Engineer: The target is a MEKHLA domain-containing protein from Bacteria, with the sequence MISPWKQERIIIHTQRLLRSYQHWTGEILLNFNDTPEEVAEILFYSPFVLVSHGIEPDPIFNYGNQKALKMWELTWEELTQMPSRKTAEPMVQEERDRLLAETTAKGFVKNYQGVRISSSGKRFLIQDVLIWNVLDEQEQYCGQAAVYSKYMYI
The starting minibinder, 88 residues long, is MSVEEAQELGVELFYEFLKLKGSGELTPEALEELKEEAERLEYELEEFFRENGLDEELLEFYAEDFRWIIKLIQRSMDEGDDDDDDRQ

Computed backbone of the complex, before any changes:
């Protein structure tokens, strides 16, 4: 099984995710002084779900940790080719678009909740979701990320 | 132990490990205590699933958190042993 977190671009992206999280929230998601590769491994296997997408007009996932891959029942390759809107219920997609626009304008949002759907059709209520803008090394917007640890099959 | 409790406790245990690692307080005693707690929680989750006839695939999904945490703890125990020998 390929370990996505060992790829240099994913190690760099992990740093972007963590730096941006702290930038907007003032909090530290993972507090440790390890090598960037070790940080990427720890994030990938963390017990919470973390995903991000890029800046395409129909944004495509560009990261999902192992918990995310398991929840959506997707491989890394499948997730990173998928528009993020396809994991939400169809009736929620317009509201999801409004949420993404708001987080783009304001930097982050806390306490989001919603329903997500795995590739096999399993439905999860996700709660207390934090969504934040991802910034590159030039502090330029390069996508959005979401993290949550509270979910329930429905 | 409910599934919601297991999720919360798994995250709490992970952050406790990170807190102790970041403060330099991962003593052999602390590592042993964290490992025992993670193993106990995994066992309780397995019992909850068995007693309630719940799906094994779901059990695997939730139990992974504890198994990963146990692996992290074990790696720190092994590194501690190696670090003591690095004074060669």
């Amino acid at each position: 099984m390929i370990s996505p977190w060992k790829q240099e671009r994913i190690i760099i992206h992990t740093q972007r995710l963590l730096r941006s999280y702290q930038h907007w929230t003032g909090e530290i998601l993972l507090n440790f002084n390890d090598t960037p590769e070790e940080v990427a491994e720890i994030l990938f296997y963390s017990p919470f779900v973390l995903v991000s997408h890029g800046i395409e007009p129909d944004p495509i996932f560009n990261y999902g940790n192992q918990k995310a891959l398991k929840m959506w029942e997707l491989t890394w390759e499948e997730l990173t080719q998928m528009p993020s809107r396809k994991t939400a219920e169809p009736m929620v997609q317009e509201e999801r678009d409004r949420l993404l626009a708001e987080t783009t304008a304001k930097g982050f949002v806390k306490n989001y909740q919603g329903v997500r759907i795995s590739s096999s059709g399993k439905r999860f209520l996700i709660q207390d979701v934090l969504i934040w803008n991802v910034l590159d090394e030039q502090e330029q917007y390069c996508g959005q990320a979401a993290v949550y640890s509270k979910y329930m099959y429905i | 132990m409910s599934v919601e409790e297991a999720q919360e406790l798994g995250v709490e245990l992970f952050y406790e490990f990170l807190k102790l690692k970041g403060s330099g307080e991962l003593t052999p005693e602390a590592l042993e205590e964290l490992k025992e707690e993670a193993e106990r929680l995994e066992y309780e989750l397995e019992e909850f699933f068995r007693e309630n006839g719940l799906d094994e695939e779901l059990l695997e999904f939730y139990a992974e958190d504890f198994r990963w945490i146990i692996k992290l703890i074990q790696r720190s125990m092994d590194e501690g042993d190696d670090d003591d020998d690095d004074r060669q």
Nothing here was measured: the structures, and every rise or fall in binding, are computer predictions.
What happens with p.Gly10Val, on the binder's helix 1, plus p.Trp68Asn, on its helix 3?

Analyst: Computed binding goes up, so both substitutions are carried forward. Gly10 hardly meets the target, while Val10 rests against the target's Pro47. Trp68 lies on the target's Glu41 and Tyr45; Asn68 instead hydrogen-bonds to the target's Gln66. A polar side chain probably suits Gln66, but the pair can't show which substitution matters more.

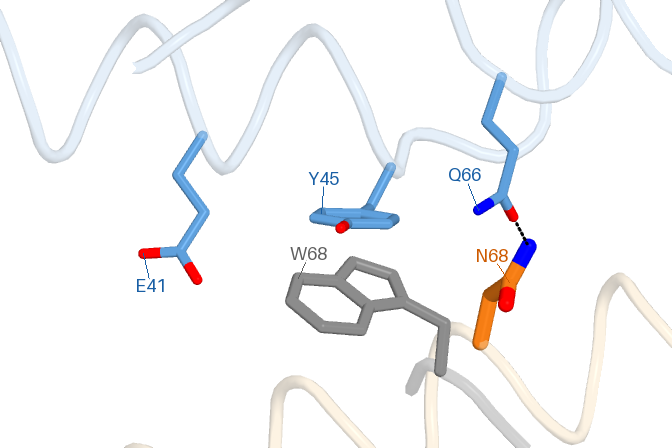
Close-up of p.Trp68Asn with the target's Glu41, Tyr45 and Gln66; the old side chain is gray, the new one orange and the target's residues blue. These views use one predicted model apiece and draw its polar contacts as dashes; the text follows the consensus of the predictions, so the two can differ.

Engineer: On that design, what does p.Arg75Asn do, also on helix 3?

Analyst: Computed binding stays about level, and the substitution is not kept. Arg75 forms a salt bridge with the target's Glu41, whereas Asn75 has no lasting contact with the target. Asn carries no charge to pair with Glu41, yet the prediction hardly registers the loss, so Arg's salt bridge seems to add little here.

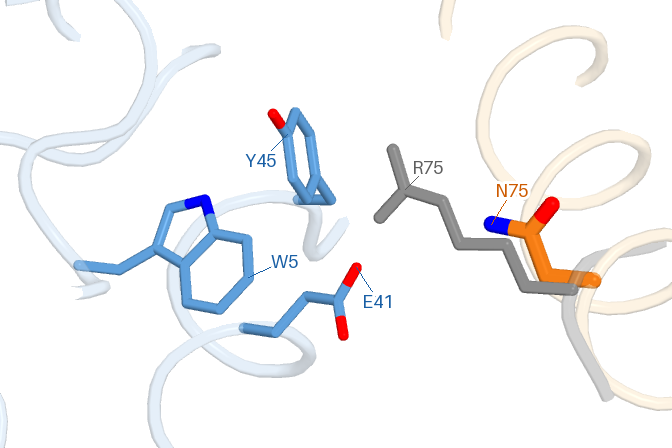
Close-up of p.Arg75Asn with the target's Trp5, Glu41 and Tyr45.

Engineer: And p.Phe61Tyr + p.Arg75Ile, both on helix 3?

Analyst: This variant is also roughly even with the best design so far, which stays in place. Phe61 touches the target's Lys67, Lys70, Met71 and Tyr151. Tyr61 meets Lys70, Lys122 and Tyr153 and adds a hydrogen bond to the target's Glu73. Ile75 all but loses Glu41. Tyr's hydroxyl probably makes the new polar contact possible, but it brings no computed gain to the pair.

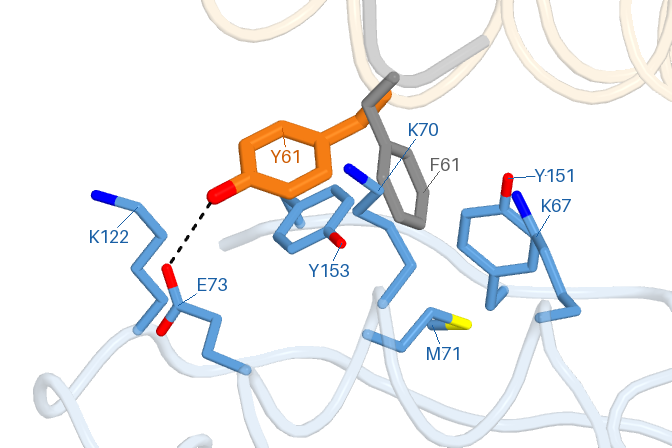
Close-up of p.Phe61Tyr with the target's Lys67, Lys70, Met71, Glu73, Lys122, Tyr151 and Tyr153.

Engineer: What about p.Glu64Asp, one helical turn along from position 61?

Analyst: Computed binding barely moves, and Glu64 stays. Either side chain lies against the target's Lys70 and forms a salt bridge with it. The shared negative charge is the likely reason the two come out alike.

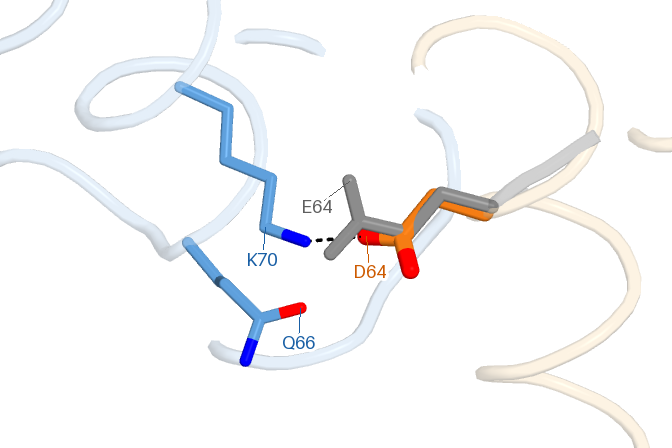
Close-up of p.Glu64Asp with the target's Gln66 and Lys70.

Engineer: Back to position 75, with p.Arg75Lys this time?

Analyst: Computed binding goes up, and Lys75 joins the best design so far. The contacts don't explain why: Arg and Lys both touch the target's Glu41 and form a salt bridge with it. The only other recorded change is that the binder's Asp65 now also reaches the target's Pro47.

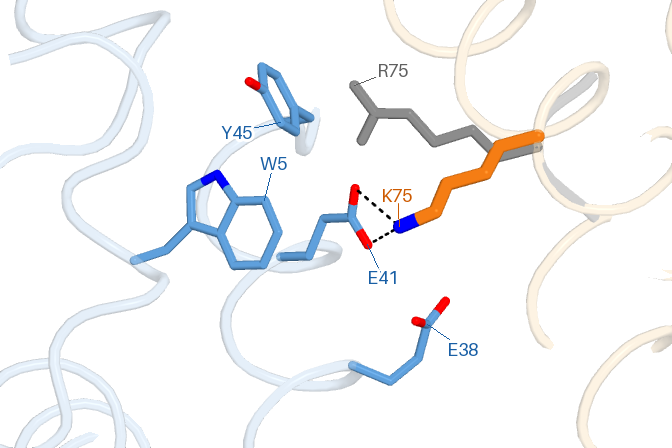
Close-up of p.Arg75Lys with the target's Trp5, Glu38, Glu41 and Tyr45.

Engineer: Next, p.Asp65Phe + p.Leu72Ile, both on helix 3?

Analyst: Computed binding goes down by a large margin, so neither is kept. Asp65 touches the target's Pro47 and Lys67 and forms a salt bridge with Lys67. Phe65 still touches both but loses the salt bridge, perhaps because it has no polar group to offer the lysine. Ile72 keeps Leu72's contacts with the target's Ile42 and Tyr45, which makes it the less likely culprit, though the pair doesn't prove that.

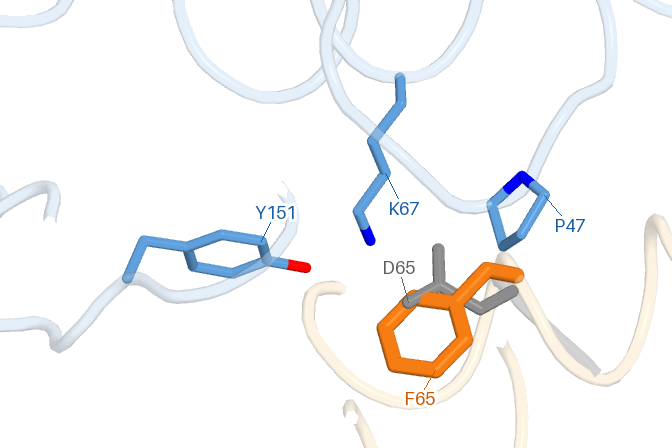
Close-up of p.Asp65Phe with the target's Pro47, Lys67 and Tyr151.

Engineer: On helix 1, what do p.Tyr15Trp + p.Lys21Ala do?

Analyst: Computed binding goes down, and the best design so far stands. Tyr15 hydrogen-bonds to the target's backbone at Leu29 and touches its Phe48; Trp15 has only slight contact with either. Lys21 forms salt bridges with the target's Asp34 and Glu38, and Ala21 keeps only the contact with Phe32. Losing a positive charge beside two acids is a plausible cause, but Trp15 may share the blame.

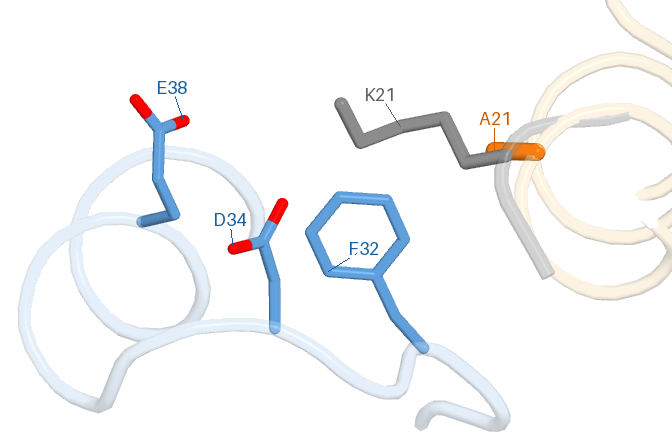
Close-up of p.Lys21Ala with the target's Phe32, Asp34 and Glu38.

Engineer: And p.Leu18Met, on helix 1, plus p.Asn68Gln, on helix 3?

Analyst: Down again in computed binding, so Leu18 and Asn68 remain. Leu18 sits on the target's Leu30 and Phe32, while Met18 touches Ile42 instead. Gln68 keeps the hydrogen bond to the target's Gln66. The lost contacts at position 18 are therefore the likelier cause, though the pair leaves that open.

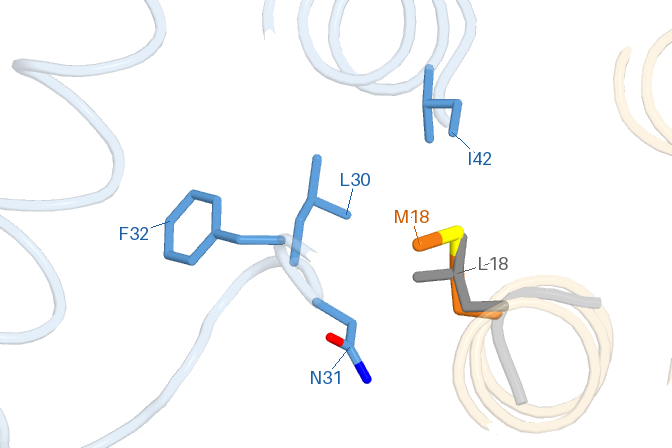
Close-up of p.Leu18Met with the target's Leu30, Asn31, Phe32 and Ile42.

Engineer: What of p.Val10Ala + p.Lys75Arg, the second of which restores the starting residue?

Analyst: Computed binding is about the same, and nothing changes hands. Ala10 largely gives up Val10's contact with the target's Pro47, probably because it is smaller. Arg75 keeps both the contact and the salt bridge with the target's Glu41. The level result suggests that Val10's extra contact is worth little, but it can't settle the matter.

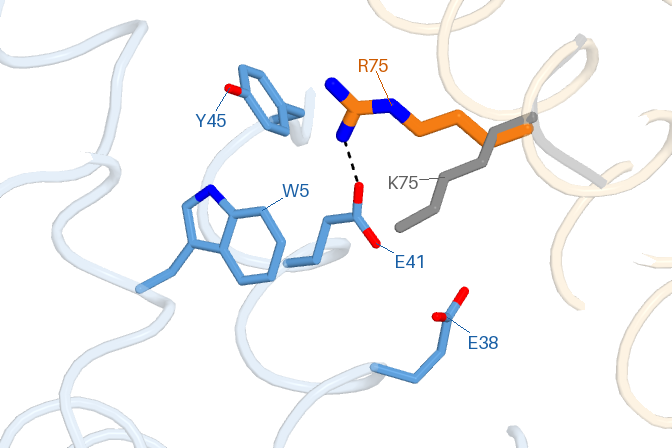
Close-up of p.Lys75Arg with the target's Trp5, Glu38, Glu41 and Tyr45.

Engineer: The same p.Lys75Arg, now with p.Leu41Tyr on helix 2?

Analyst: Computed binding goes down, and the variant is dropped. Neither Leu41 nor Tyr41 has a lasting contact with the target. Arg75 again matches Lys75's contacts, while the binder's Asp65 loses its touch on the target's Pro47. The drop agrees with the earlier gain from Arg to Lys, though Tyr41 could also contribute.

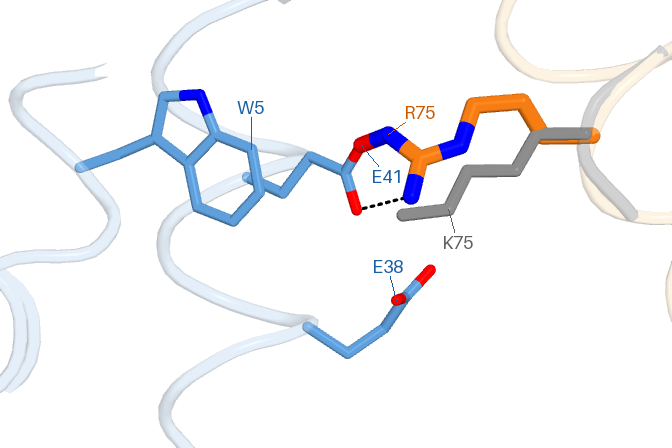
Close-up of p.Lys75Arg, from the variant with p.Leu41Tyr, with the target's Trp5, Glu38 and Glu41.

Engineer: How does p.Phe61Tyr + p.Asp65Phe fare?

Analyst: Computed binding drops sharply, and both are left out. Tyr61 gains a hydrogen bond to the target's Glu73 and touches Met71, Lys122 and Phe124. Phe65 touches the target's Pro47, Lys67 and Tyr151 but again lacks the salt bridge with Lys67. Phe61Tyr came out level in its earlier pairing, so suspicion falls on Phe65, a nonpolar ring beside a charged lysine.

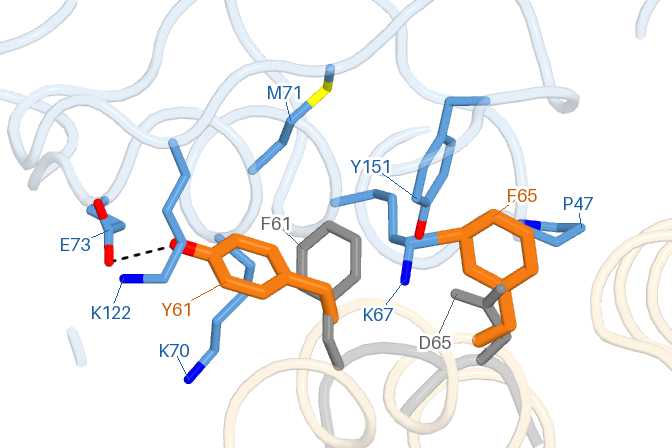
Close-up of p.Phe61Tyr + p.Asp65Phe with the target's Pro47, Lys67, Lys70, Met71, Glu73, Lys122 and Tyr151.

Engineer: And p.Leu18Trp + p.Phe61Leu, one on each main contact helix?

Analyst: Computed binding goes down; Leu18 and Phe61 stay. The whole binder shifts on the target, so single contacts are hard to weigh. Trp18 keeps the target's Phe32 but trades Leu30 for Glu41 and Ile42. Leu61 gives up Lys70, Met71 and Tyr151 for Lys122 and Tyr153. Loss of Phe61's aromatic ring may matter, but the two effects can't be separated.

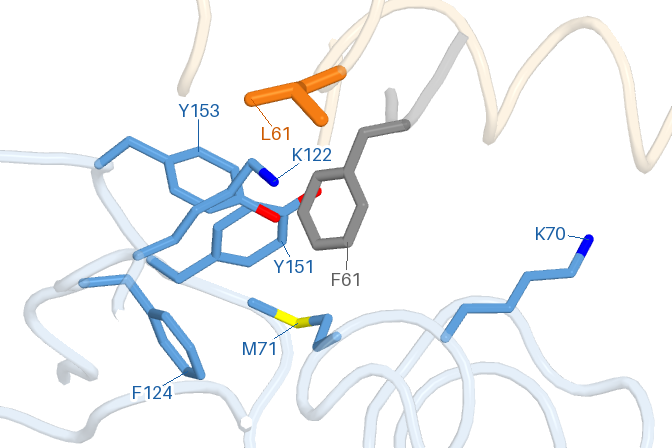
Close-up of p.Phe61Leu with the target's Lys70, Met71, Lys122, Phe124, Tyr151 and Tyr153.

Engineer: What does p.Phe17Met do alone, on helix 1?

Analyst: It lowers computed binding and is not adopted. Phe17 has only a glancing contact with the target's Ile42, and Met17 has none that lasts. Nearby, the binder's Val11 and Tyr15 lose the target's Phe48. The direct contact looks too small to explain the drop, so the effect may be indirect.

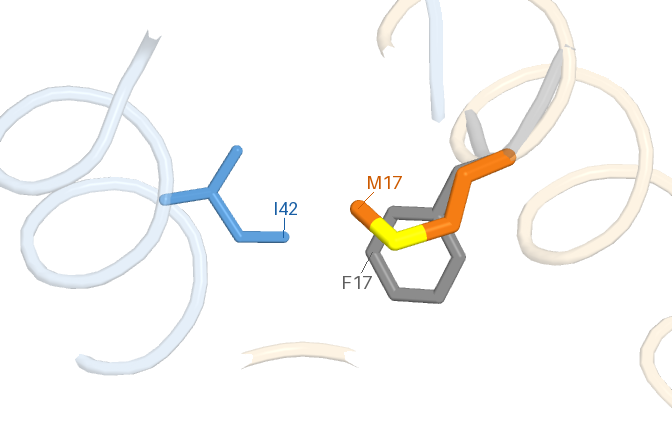
Close-up of p.Phe17Met with the target's Ile42.

Engineer: Now p.Asp65Ser + p.Glu79Arg, both on helix 3?

Analyst: Computed binding goes up, and both substitutions are carried forward. Ser65 swaps Asp65's salt bridge with the target's Lys67 for a hydrogen bond and still touches Pro47. Glu79 sits near the target's Glu38, like charge facing like; Arg79 forms salt bridges with Asp34 and Glu38. That charge reversal is a plausible source of the gain, but the pair doesn't isolate it.

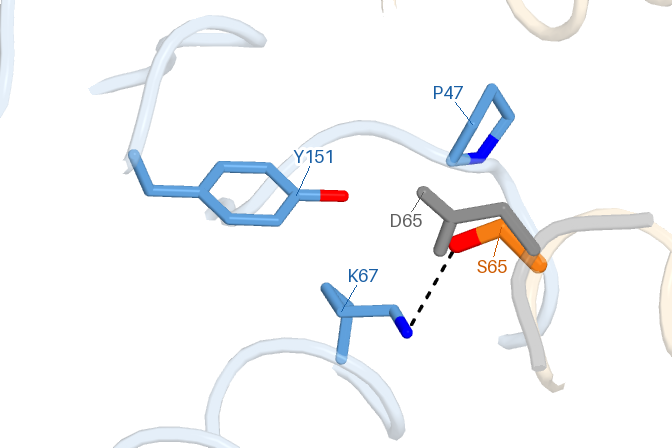
Close-up of p.Asp65Ser with the target's Pro47, Lys67 and Tyr151.

Engineer: With those in place, what about p.Phe14Gln, on helix 1, plus p.Ser65Leu?

Analyst: Computed binding falls steeply, and the model no longer settles on a trustworthy placement, so the new contacts can't be read. Before the change, Phe14 touches the target's Leu30, Ile42, Ser46, Pro47 and Phe48, and Ser65 hydrogen-bonds to Lys67. Polar Gln is probably a poor match for that mostly nonpolar group, but Leu65 may be as much to blame. Neither is kept.

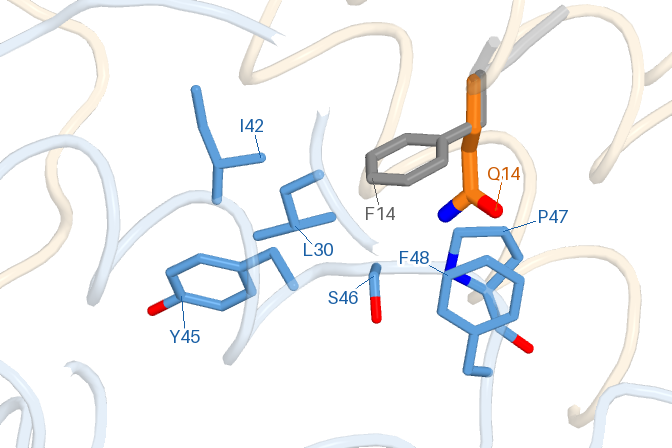
Close-up of p.Phe14Gln, laid onto the earlier design's pose, with the target's Leu30, Ile42, Tyr45, Ser46, Pro47 and Phe48.

Engineer: And p.Gln7Ile, on helix 1, plus p.Ser65Asp, which restores the starting residue there?

Analyst: Computed binding is nearly unchanged, and the best design so far stays. Ile7 still touches the target's Tyr151 but, having no polar group, loses the hydrogen bond to its backbone. Asp65 regains the salt bridge with Lys67. Ser and Asp may be close to interchangeable at 65, unless one substitution is masking the other.

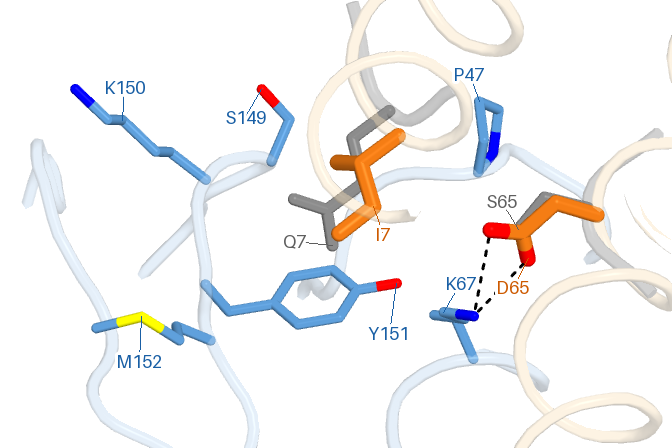
Close-up of p.Ser65Asp + p.Gln7Ile with the target's Pro47, Lys67, Ser149, Lys150, Tyr151 and Met152.

Engineer: What about p.Val3Pro, near the start of helix 1, plus p.Glu57Lys, on helix 3?

Analyst: There is no real change in computed binding, and neither is adopted. Val3 touches the target's Met152; Pro3 has no lasting contact. Glu57 pairs with the target's Lys122 but sits near Glu73, while Lys57 only grazes Lys122. Losing an attraction and a repulsion together may roughly cancel out.

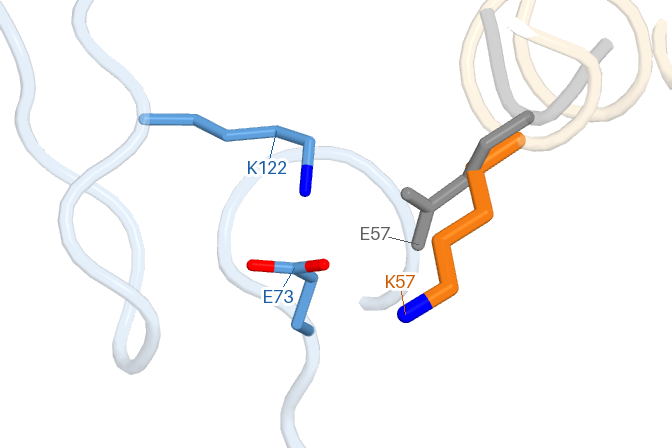
Close-up of p.Glu57Lys with the target's Glu73 and Lys122.

Engineer: Which design stands at the end?

Analyst: The one carrying p.Gly10Val + p.Asp65Ser + p.Trp68Asn + p.Arg75Lys + p.Glu79Arg. Its computed binding is far above the starting design's, and its modelled interface is confident. Whether it binds in reality is unknown. Its sequence is MSVEEAQELVVELFYEFLKLKGSGELTPEALEELKEEAERLEYELEEFFRENGLDEELLEFYAESFRNIIKLIQKSMDRGDDDDDDRQ

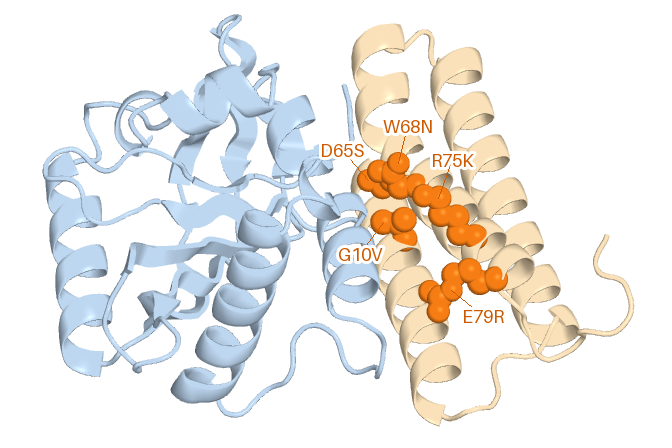
The whole final complex, with the target pale blue, the binder pale orange and the side chains that differ from the start shown as orange spheres.

Engineer: So what does this target want from a binder?

Analyst: The predictions favor two helices with different jobs. On helix 1, nonpolar side chains at 11, 14 and 18 cover the target's Leu30, Phe32, Ile42, Pro47 and Phe48. Leu18 looks better than Met or Trp, and Phe14 better than Gln, though each of those came with a second substitution.

On helix 3, Phe61 and Tyr62 meet the target's Tyr151. Tyr is tolerated at 61 in one pairing, while Leu is doubtful.

Charge should complement the target. Positive side chains at 21 and 79 face its Asp34 and Glu38, and Lys at 75 faces Glu41, where it is favored over Arg. An acid at 64 suits Lys70, and Asp or Glu serves equally. Position 65, beside Lys67, favors small polar Ser or Asp.

The clearest thing to avoid is a large nonpolar side chain at 65: every variant with Phe or Leu there falls far, though always alongside another substitution. Removing the positive charge at 21 also looks risky. Positions 3, 7, 10 and 57 seem more forgiving, but they too were changed only in pairs, so that remains a tentative reading.